# Antibody Fv variants against UPF0235 protein C0612_04695

The target is UPF0235 protein C0612_04695 from Thermodesulfobacteriota, possibly a single domain of it: MKCIACLQDNTLALNVYVQPRASKNRVAGMHGNAIKICVTAPPVENSANEAVIHFIAKLLGVSKSSVSIKSGTQARNKKLIICNLALKEAQEALTRAL

The starting Fv, numbered sequentially along each chain (H: marks heavy-chain residues, L: light-chain residues, and target residues have no prefix): VH: EVQLVESGGGLVQPGGSLRLSCAASEFTISDYGMSWVRQAPGKGLEWVSVIYSGGDTFYADSVKGRFTISRDSSKNTLYLQMNSLRAEDTAVYYCARLPGYTPLAYWGQGTLVTVSS VL: DIQMTQPPSPLFASVGDRVTITCRASQSINSFLAWYQQKPGKAPKLLIYKADSLESGVPSRFSGSGSETEFTLTISSLQPDDFATYYCQQVDDDLHTFGQGTKVEIK

The two are predicted to dock like this:
């Protein structure tokens, strides 16, 4: 799965493409090497980043403290760091979401 | 195959304590979020508590301050320490694994706790 | 706390009926909703995850729909094996509350 990679034991990098101002928060397939996430929030505010963190944490079954944005806080293409989750689990959850 | 086996239920007086265990096989318990869910006789399901893989815990208001969820990775076992038990805590207690987007796909068989004077 | 409300139980139905069970959330839960079936003396069985996605091994007569606050489980043609109690559960926050359950009984 191209959007996610293991950095070290139970620490993952996830590429996300964020489509803002959607009618609801949801997974919308793939966008290149990123998983496409629709959010209702506006594209340039901390609320959009918090919405992405919340949505990804719940999709992956981890607490919000396990999800952070490494790069792209002001961009649609974001790289997230996911802690406390094995790659196999993340791939299963992403497969079920797609 | 993934298996979850609860134990430690029984009869206890109000104000007493019990510790429930949930032994896991075919997966490492600390790699997953784990939950306790209970069901009083003839009643609906009630979520009790969760421990996420990172160690964060959350509790239903009805049990907060009295119940503690924990795990022991060396024994691959989830626990629920239940203190200050009340009659309304009488239920079958299930443990369940959170496999990402489908939170309670794997369930144990349940263990009965009866709180009666 | 997010309250999950299922309308009156029991719901009486006959084999072959289309059965619709609703679940309402007290606030938006996006699509983070699961449906479970439970028969007496058994652990619950996951039917639907992500509000509308069928769990592996669940018969195709089961379907889920809805988002935000209003959700529906549908059984397109009720079978004898489907007389059971059905629960919705939200997992949008960290307090994974269940609905009260809806028991489907033979008419």
């Amino acid at each position: 799965m191209k959007c996610i990679a293991c950095l070290q034991d139970n620490t993952l990098a996830l590429n996300v493409y964020v489509q803002p101002r959607a009618s609801k928060n949801r997974v919308a397939g793939m966008h290149g090497n990123a998983i496409k996430i629709c959010v209702t929030a506006p594209p340039v505010e901390n609320s959009a980043n918090e919405a992405v963190i919340h949505f990804i944490a719940k999709l992956l079954g981890v607490s919000k403290s396990s999800v952070s944005i490494k790069s792209g806080t002001q961009a649609r293409n974001k790289k997230l760091i996911i802690c406390n989750l094995a790659l196999k689990e993340a791939q299963e959850a992403l497969t079920r979401a797609l | 195959e993934v298996q979850l086996v609860e134990s430690g239920g029984g009869l206890v007086q109000p104000g007493g304590s019990l510790r429930l265990s949930c032994a896991a096989s075919e997966f490492t318990i600390s790699d997953y979020g784990m939950s306790w869910v209970r069901q009083a006789p003839g009643k609906g399901l009630e979520w009790v508590s969760v421990i996420y893989s990172g160690g964060d815990t959350f509790y239903a208001d009805s049990v907060k301050g009295r119940f503690t969820i924990s795990r022991d990775s060396s024994k691959n076992t989830l626990y629920l320490q239940m203190n200050s038990l009340r009659a309304e805590d009488t239920a079958v207690y299930y443990c369940a694994r959170l496999p990402g987007y489908t939170p309670l796909a794997y369930w144990g068989q349940g263990t009965l706790v009866t709180v009666s004077s | 706390d997010i309250q999950m409300t299922q309308p009156p139980s029991p719901l009486f139905a006959s084999v072959g009926d289309r059965v619709t069970i609703t679940c309402r959330a007290s606030q938006s839960i996006n699509s983070f909703l699961a449906w479970y079936q439970q028969k007496p003396g058994k652990a619950p069985k996951l039917l639907i995850y992500k509000a509308d996605s069928l769990e592996s091994g669940v018969p195709s007569r089961f379907s889920g729909s809805g988002s935000e606050t209003e959700f529906t489980l549908t059984i397109s043609s009720l079978q004898p094996d489907d007389f059971a109690t059905y629960y919705c559960q939200q997992v949008d926050d960290d307090l994974h509350t269940f609905g009260q359950g809806t028991k489907v009984e033979i008419k």

All structures and binding effects here are computational predictions, with no experimental measurements.

## 1. L:V91F + L:D94W

In CDR-L3, L:V91 grazes K58 and L:D94 forms a salt bridge with it. The variant shows greatly reduced predicted binding. It has no reliable pose, perhaps because two bulky rings crowd the loop and the charge partner for K58 is gone. The starting design remains the parent.

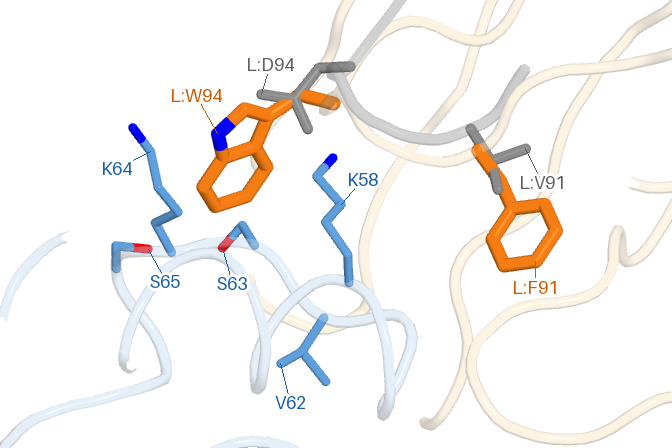
L:V91F + L:D94W overlaid on the parent's pose near K58, V62 and S63, with old side chains gray, new ones orange and target residues blue. Each close-up shows one of several predicted models, with close polar atoms joined by dashes; the text goes by what most predictions agree on, which may be fewer bonds.

## 2. L:N30D

L:N30, in CDR-L1, hydrogen-bonds to N25 and rests against it. Of the parent and this variant, the better predicted binder is the parent. Aspartate keeps both contacts, so they do not explain the loss; the added charge may be responsible.

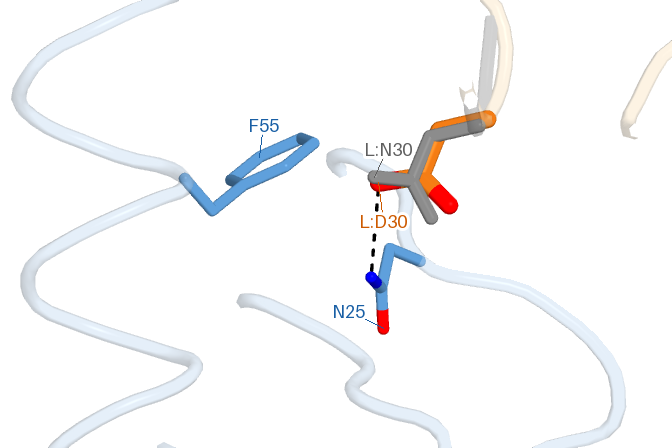
L:N30D beside N25 and F55.

## 3. L:K50V + L:V91D

L:K50, in CDR-L2, hydrogen-bonds to the R96 backbone, while L:V91 lies at the edge of K58. With these substitutions, predicted binding gets much worse. No dependable pose emerges. Valine cannot supply lysine's hydrogen bond, and aspartate may be costly to bury at L:91.

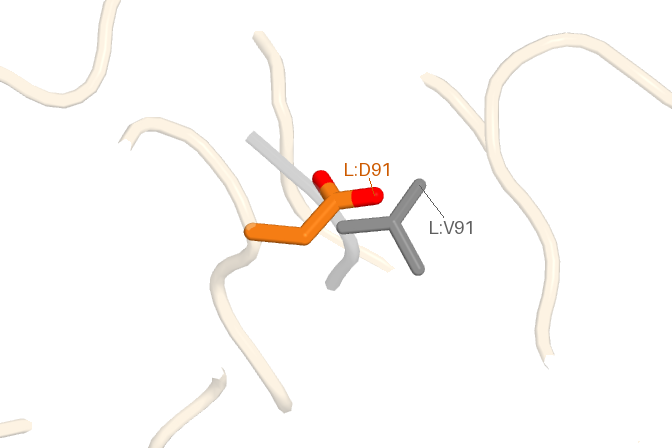
L:V91D, with no target residue close enough to draw.

## 4. H:G54T + H:D56N

In CDR-H2, H:G54 brushes N84, and H:D56 hydrogen-bonds to S63 and S65 while packing against S63. The variant shows sharply reduced binding in the model. Its placement is uncertain. Neutral asparagine may hold the serine hydroxyls less well, or branched threonine may strain the loop.

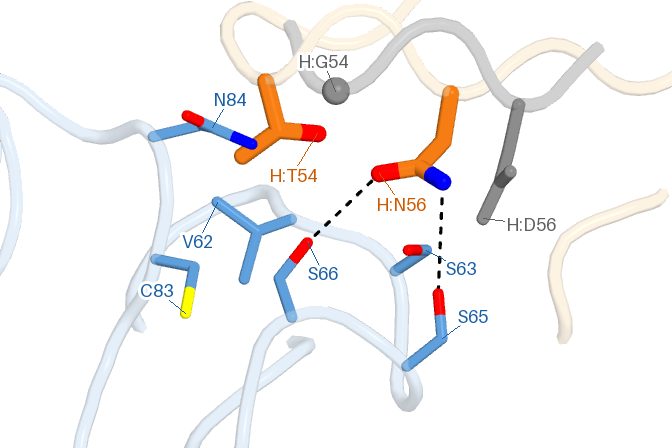
H:G54T + H:D56N near S63, S65, S66 and N84.

## 5. H:S53V + L:D92E

H:S53, in CDR-H2, hydrogen-bonds to the N84 backbone. L:D92, in CDR-L3, bonds to H54 through both backbone and side chain. Of the two designs, the parent is predicted to bind far better. The variant lacks a convincing pose; valine has no hydroxyl, and the longer glutamate may overshoot the histidine.

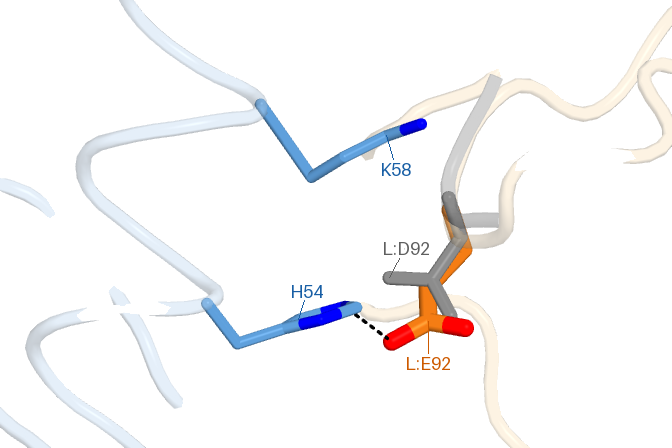
L:D92E beside target residues H54 and K58.

## 6. H:Y101D + L:D93V

H:Y101, in CDR-H3, lies against L59 and A97, and the L:D93 backbone hydrogen-bonds to K58. Here, predicted binding gets much worse. The model cannot place the variant reliably. A carboxylate probably suits this nonpolar patch poorly, though the valine could also disturb CDR-L3.

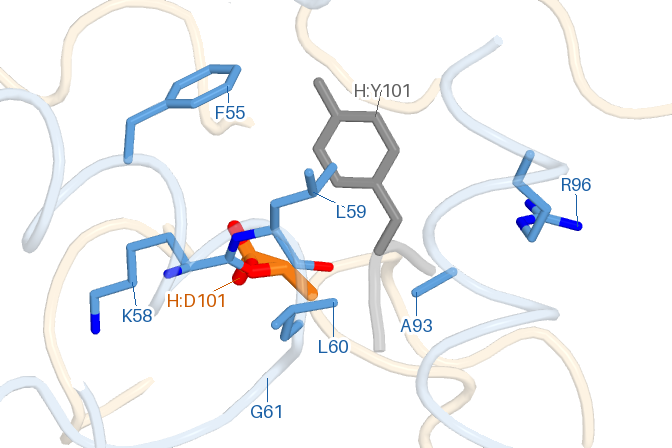
H:Y101D near L59, L60, A93 and R96.

## 7. H:D56Y + L:E55Q

H:D56 engages S63 and S65, while L:E55, in CDR-L2, forms a salt bridge with R96. The variant shows a large drop in predicted binding. No trustworthy pose is found, plausibly because two acidic anchors at separate parts of the interface disappear together.

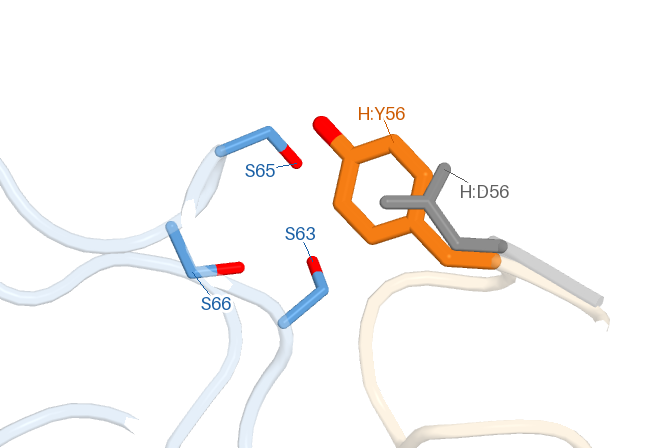
H:D56Y overlaid on the parent's pose beside S63, S65 and S66.

## 8. L:K50Y + L:D92S

L:K50 bonds to the R96 backbone, and L:D92 to the target's H54. Between parent and variant, the better predicted binder is the parent, by a wide margin. The variant's pose is unresolved. Serine may be too short to reach the histidine, and tyrosine removes a flexible, charged donor.

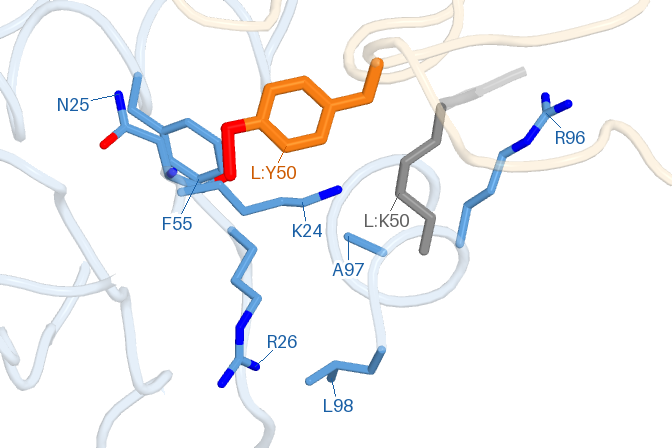
L:K50Y near F55, R96 and A97.

## 9. H:S53T

H:S53 offers its hydroxyl to the N84 backbone. With threonine here, predicted binding gets better. The hydrogen bond persists and the residue now also packs against N84, so the extra methyl probably improves the fit. This variant becomes the parent.

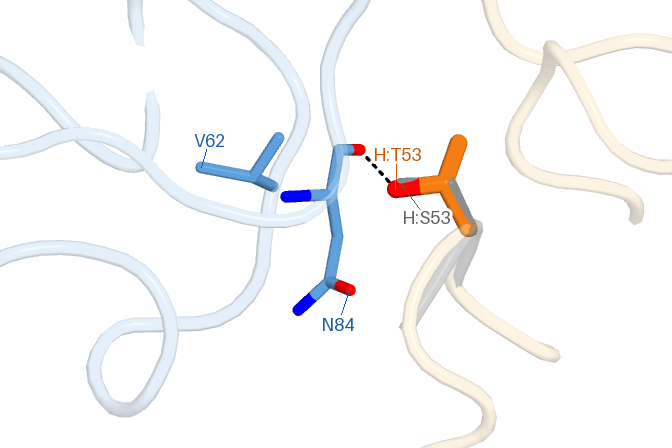
H:S53T beside V62 and N84.

## 10. L:Y49W + L:K50F

The framework residue L:Y49 leans on R96, whose backbone bonds to L:K50. The variant shows reduced predicted binding. Tryptophan makes no lasting target contact and phenylalanine only skims F55. Losing both contacts with R96 is the likely cost.

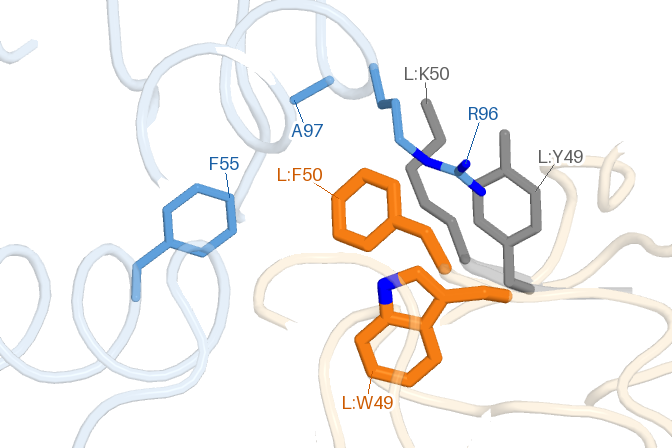
L:Y49W + L:K50F near F55, R96 and A97.

## 11. L:N30G + L:D92I

L:N30 holds N25, and L:D92 bonds to the target's H54. Of the two designs, the model favors the parent for binding. Glycine lets go of N25, and isoleucine keeps only the backbone bond to H54. A new backbone hydrogen bond between H:Y101 and L59 apparently does not compensate.

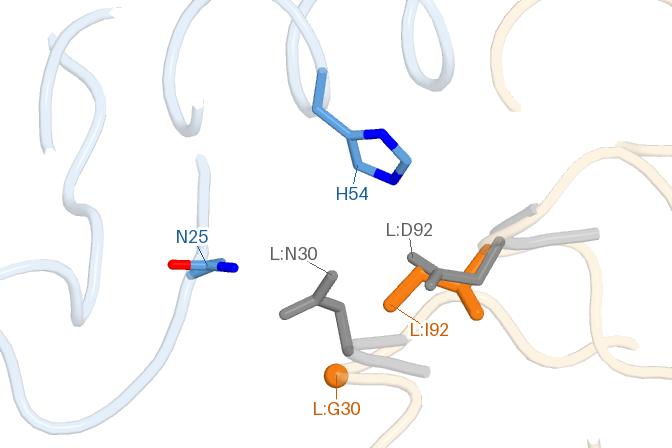
L:N30G + L:D92I beside target residues N25 and H54.

## 12. L:N30D

This substitution returns on the H:T53 parent, where L:N30 still bonds to and packs against N25. Predicted binding gets worse again. Both contacts survive and H:Y101 gains a backbone bond to L59, leaving the loss unexplained by contacts. The repeat suggests a preference for the neutral amide.

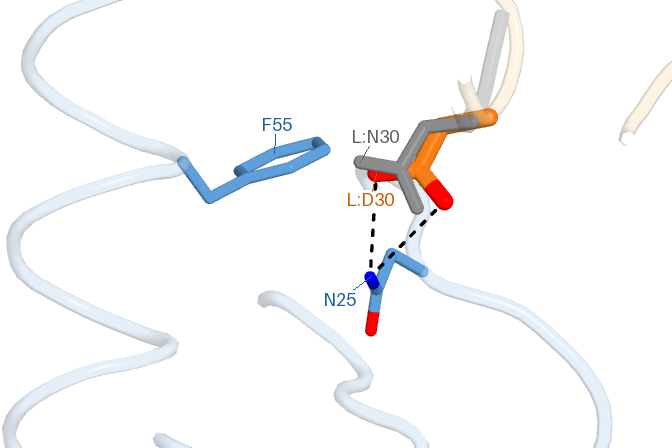
L:N30D next to N25 and F55.

## 13. H:G54N + H:L98R

H:G54 sits just within reach of N84, and H:L98, in CDR-H3, has no consistent target contact. The variant shows improved predicted binding. H:N54 hydrogen-bonds to S65 and packs against N84, H:R98 grazes G61, and L:K50 loses its bond to R96. The amide plausibly suits this polar patch, but its effect cannot be separated from the arginine's. Both substitutions carry forward.

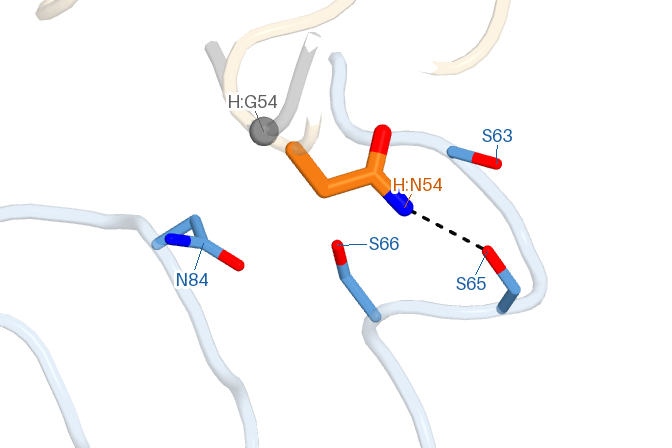
H:G54N among S63, S65, S66 and N84.

## 14. L:K50Y + L:D93Q

L:K50 now rests against A97, and the L:D93 backbone bonds to K58. Of parent and variant, the better predicted binder is the parent. Tyrosine packs against L59 and A97, but glutamine only brushes H54 and K58. The lost bond and negative charge near K58 may outweigh the added packing.

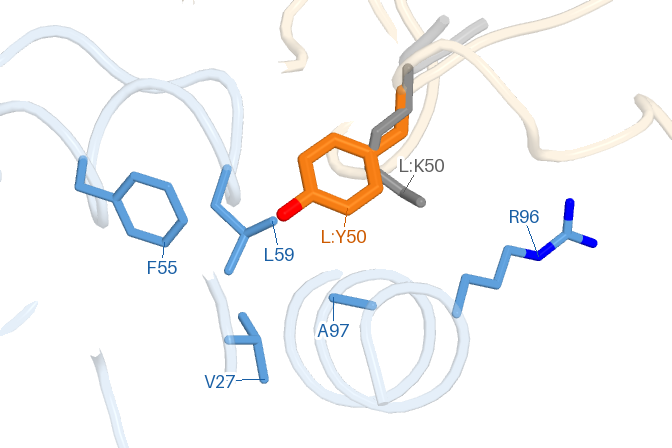
L:K50Y near F55, L59, R96 and A97.

## 15. H:P99V + H:Y101F

In CDR-H3, H:P99 makes no stable target contact, and H:Y101 now only skims L59, L60, A93 and R96. With this pair, predicted binding gets worse. Valine packs against E92 and R96, phenylalanine packs against L59 and A97 with a backbone bond to L59, and H:T102 gains packing on R96. These gains do not explain the result; proline may help hold the loop's shape.

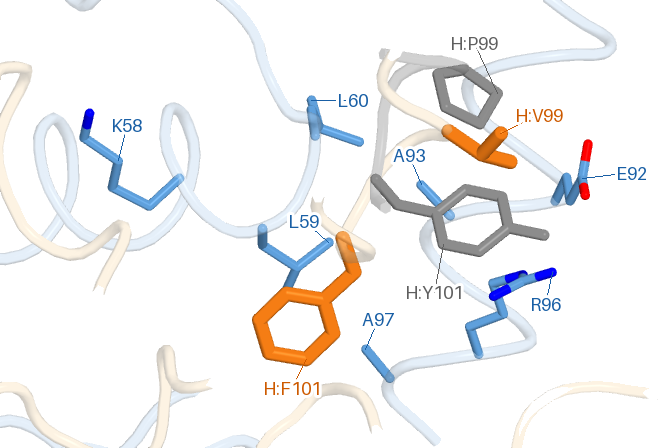
H:P99V + H:Y101F near L59, E92, R96 and A97.

## 16. H:N54L + H:D56S

H:N54 bonds to S65 and packs against N84, while H:D56 bonds to S63 and S65. The variant shows greatly reduced predicted binding. It has no credible pose. Leucine's side chain cannot hydrogen-bond and serine is short and uncharged, so the network with the target serines probably unravels.

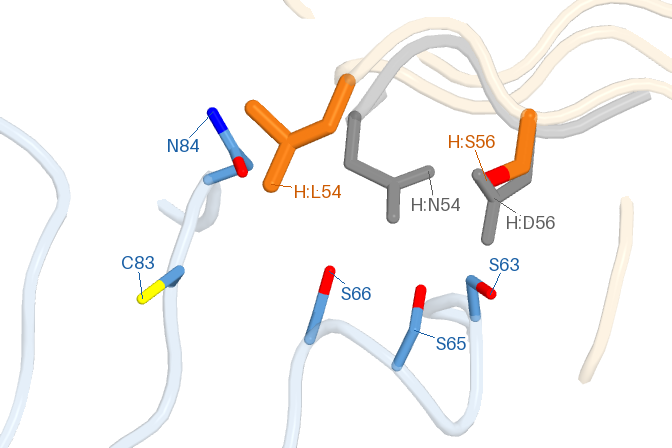
H:N54L + H:D56S overlaid on the parent's pose near S63, S65, S66 and N84.

## 17. H:T53Q + H:Y101I

H:T53 packs against N84 and bonds to its backbone; H:Y101 lies loosely over L59, L60, A93 and R96. Of the two designs, the better predicted binder is the variant. Glutamine keeps the packing without the bond, isoleucine settles against L59, R96 and A97, and H:N54 gains a bond to S66. Closer nonpolar fit and the extended serine network may both contribute. Both substitutions enter the parent.

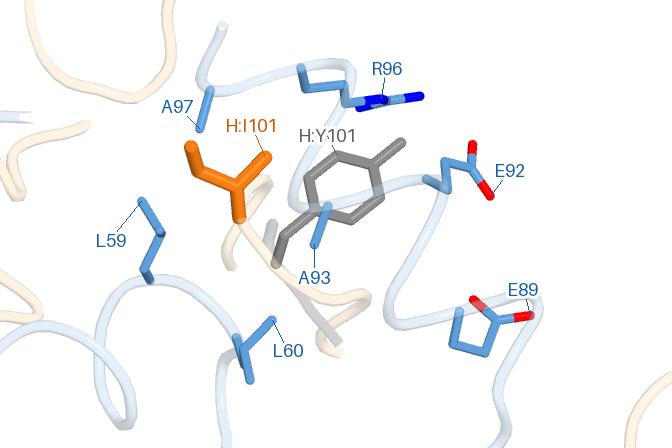
H:Y101I near L59, A93, R96 and A97.

## 18. L:F32Y

L:F32, in CDR-L1, packs against F55, K58 and L59. With tyrosine here, predicted binding gets worse. The ring loses L59, H:I101 loses A97, and hydrogen bonds from H:Y52 to K58 and from L:D92 to H54 are lost, although the L:V91 backbone gains one to K58. The hydroxyl probably fits this nonpolar spot poorly and shifts the interface. The parent is retained.

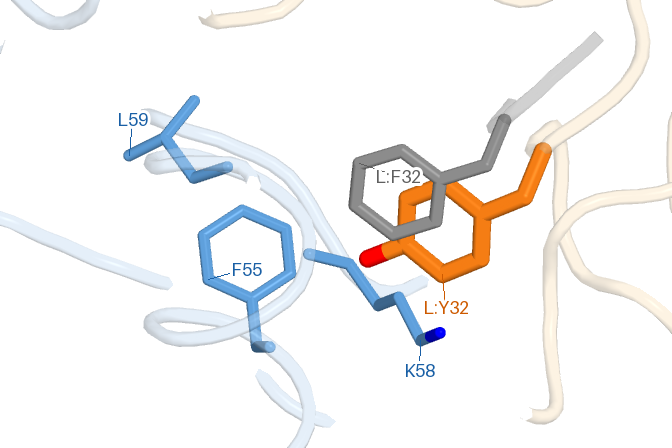
L:F32Y beside F55, K58 and L59.

## Final design and what the target favors

The best design is variant 17, carrying H:S53Q + H:G54N + H:L98R + H:Y101I. It has a confidently modelled interface and is predicted to bind far better than the start.

Its sequence: VH: EVQLVESGGGLVQPGGSLRLSCAASEFTISDYGMSWVRQAPGKGLEWVSVIYQNGDTFYADSVKGRFTISRDSSKNTLYLQMNSLRAEDTAVYYCARRPGITPLAYWGQGTLVTVSS VL: DIQMTQPPSPLFASVGDRVTITCRASQSINSFLAWYQQKPGKAPKLLIYKADSLESGVPSRFSGSGSETEFTLTISSLQPDDFATYYCQQVDDDLHTFGQGTKVEIK

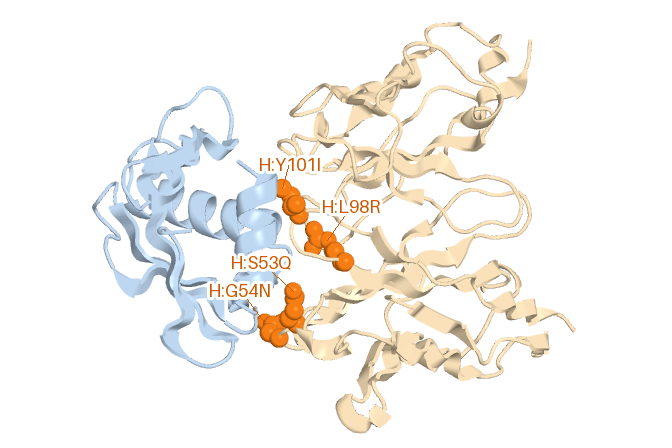
The final complex, with the target pale blue, the binder pale orange and side chains that differ from the start as orange spheres.

The predictions favor hydrogen-bonding side chains at the S63, S65 and S66 patch: an amide at H:54 and aspartate at H:56. Beside them, H:53 benefits from packing against N84, and its hydrogen bond appears dispensable. H:Y52 bonds to K58 and covers G61 to S63, while H:Y32 holds E89; neither tyrosine is varied here.

Around F55, L59 and A97, the predictions favor nonpolar side chains, with phenylalanine at L:32 and isoleucine at H:101. The target's basic residues pair with acids, K58 with L:D94 and R96 with L:E55, and L:Y49 and H:T102 also pack against R96. L:D92 holds the target's H54, the L:D93 backbone bonds to K58, and N25 prefers asparagine at L:30.

The clearest substitutions to avoid are L:N30D and L:F32Y, each unfavorable alone. Every variant that replaces H:D56, L:K50 or an aspartate at L:92 to L:94 also has weaker predicted binding, but each carries a second substitution, so those individual preferences are less certain.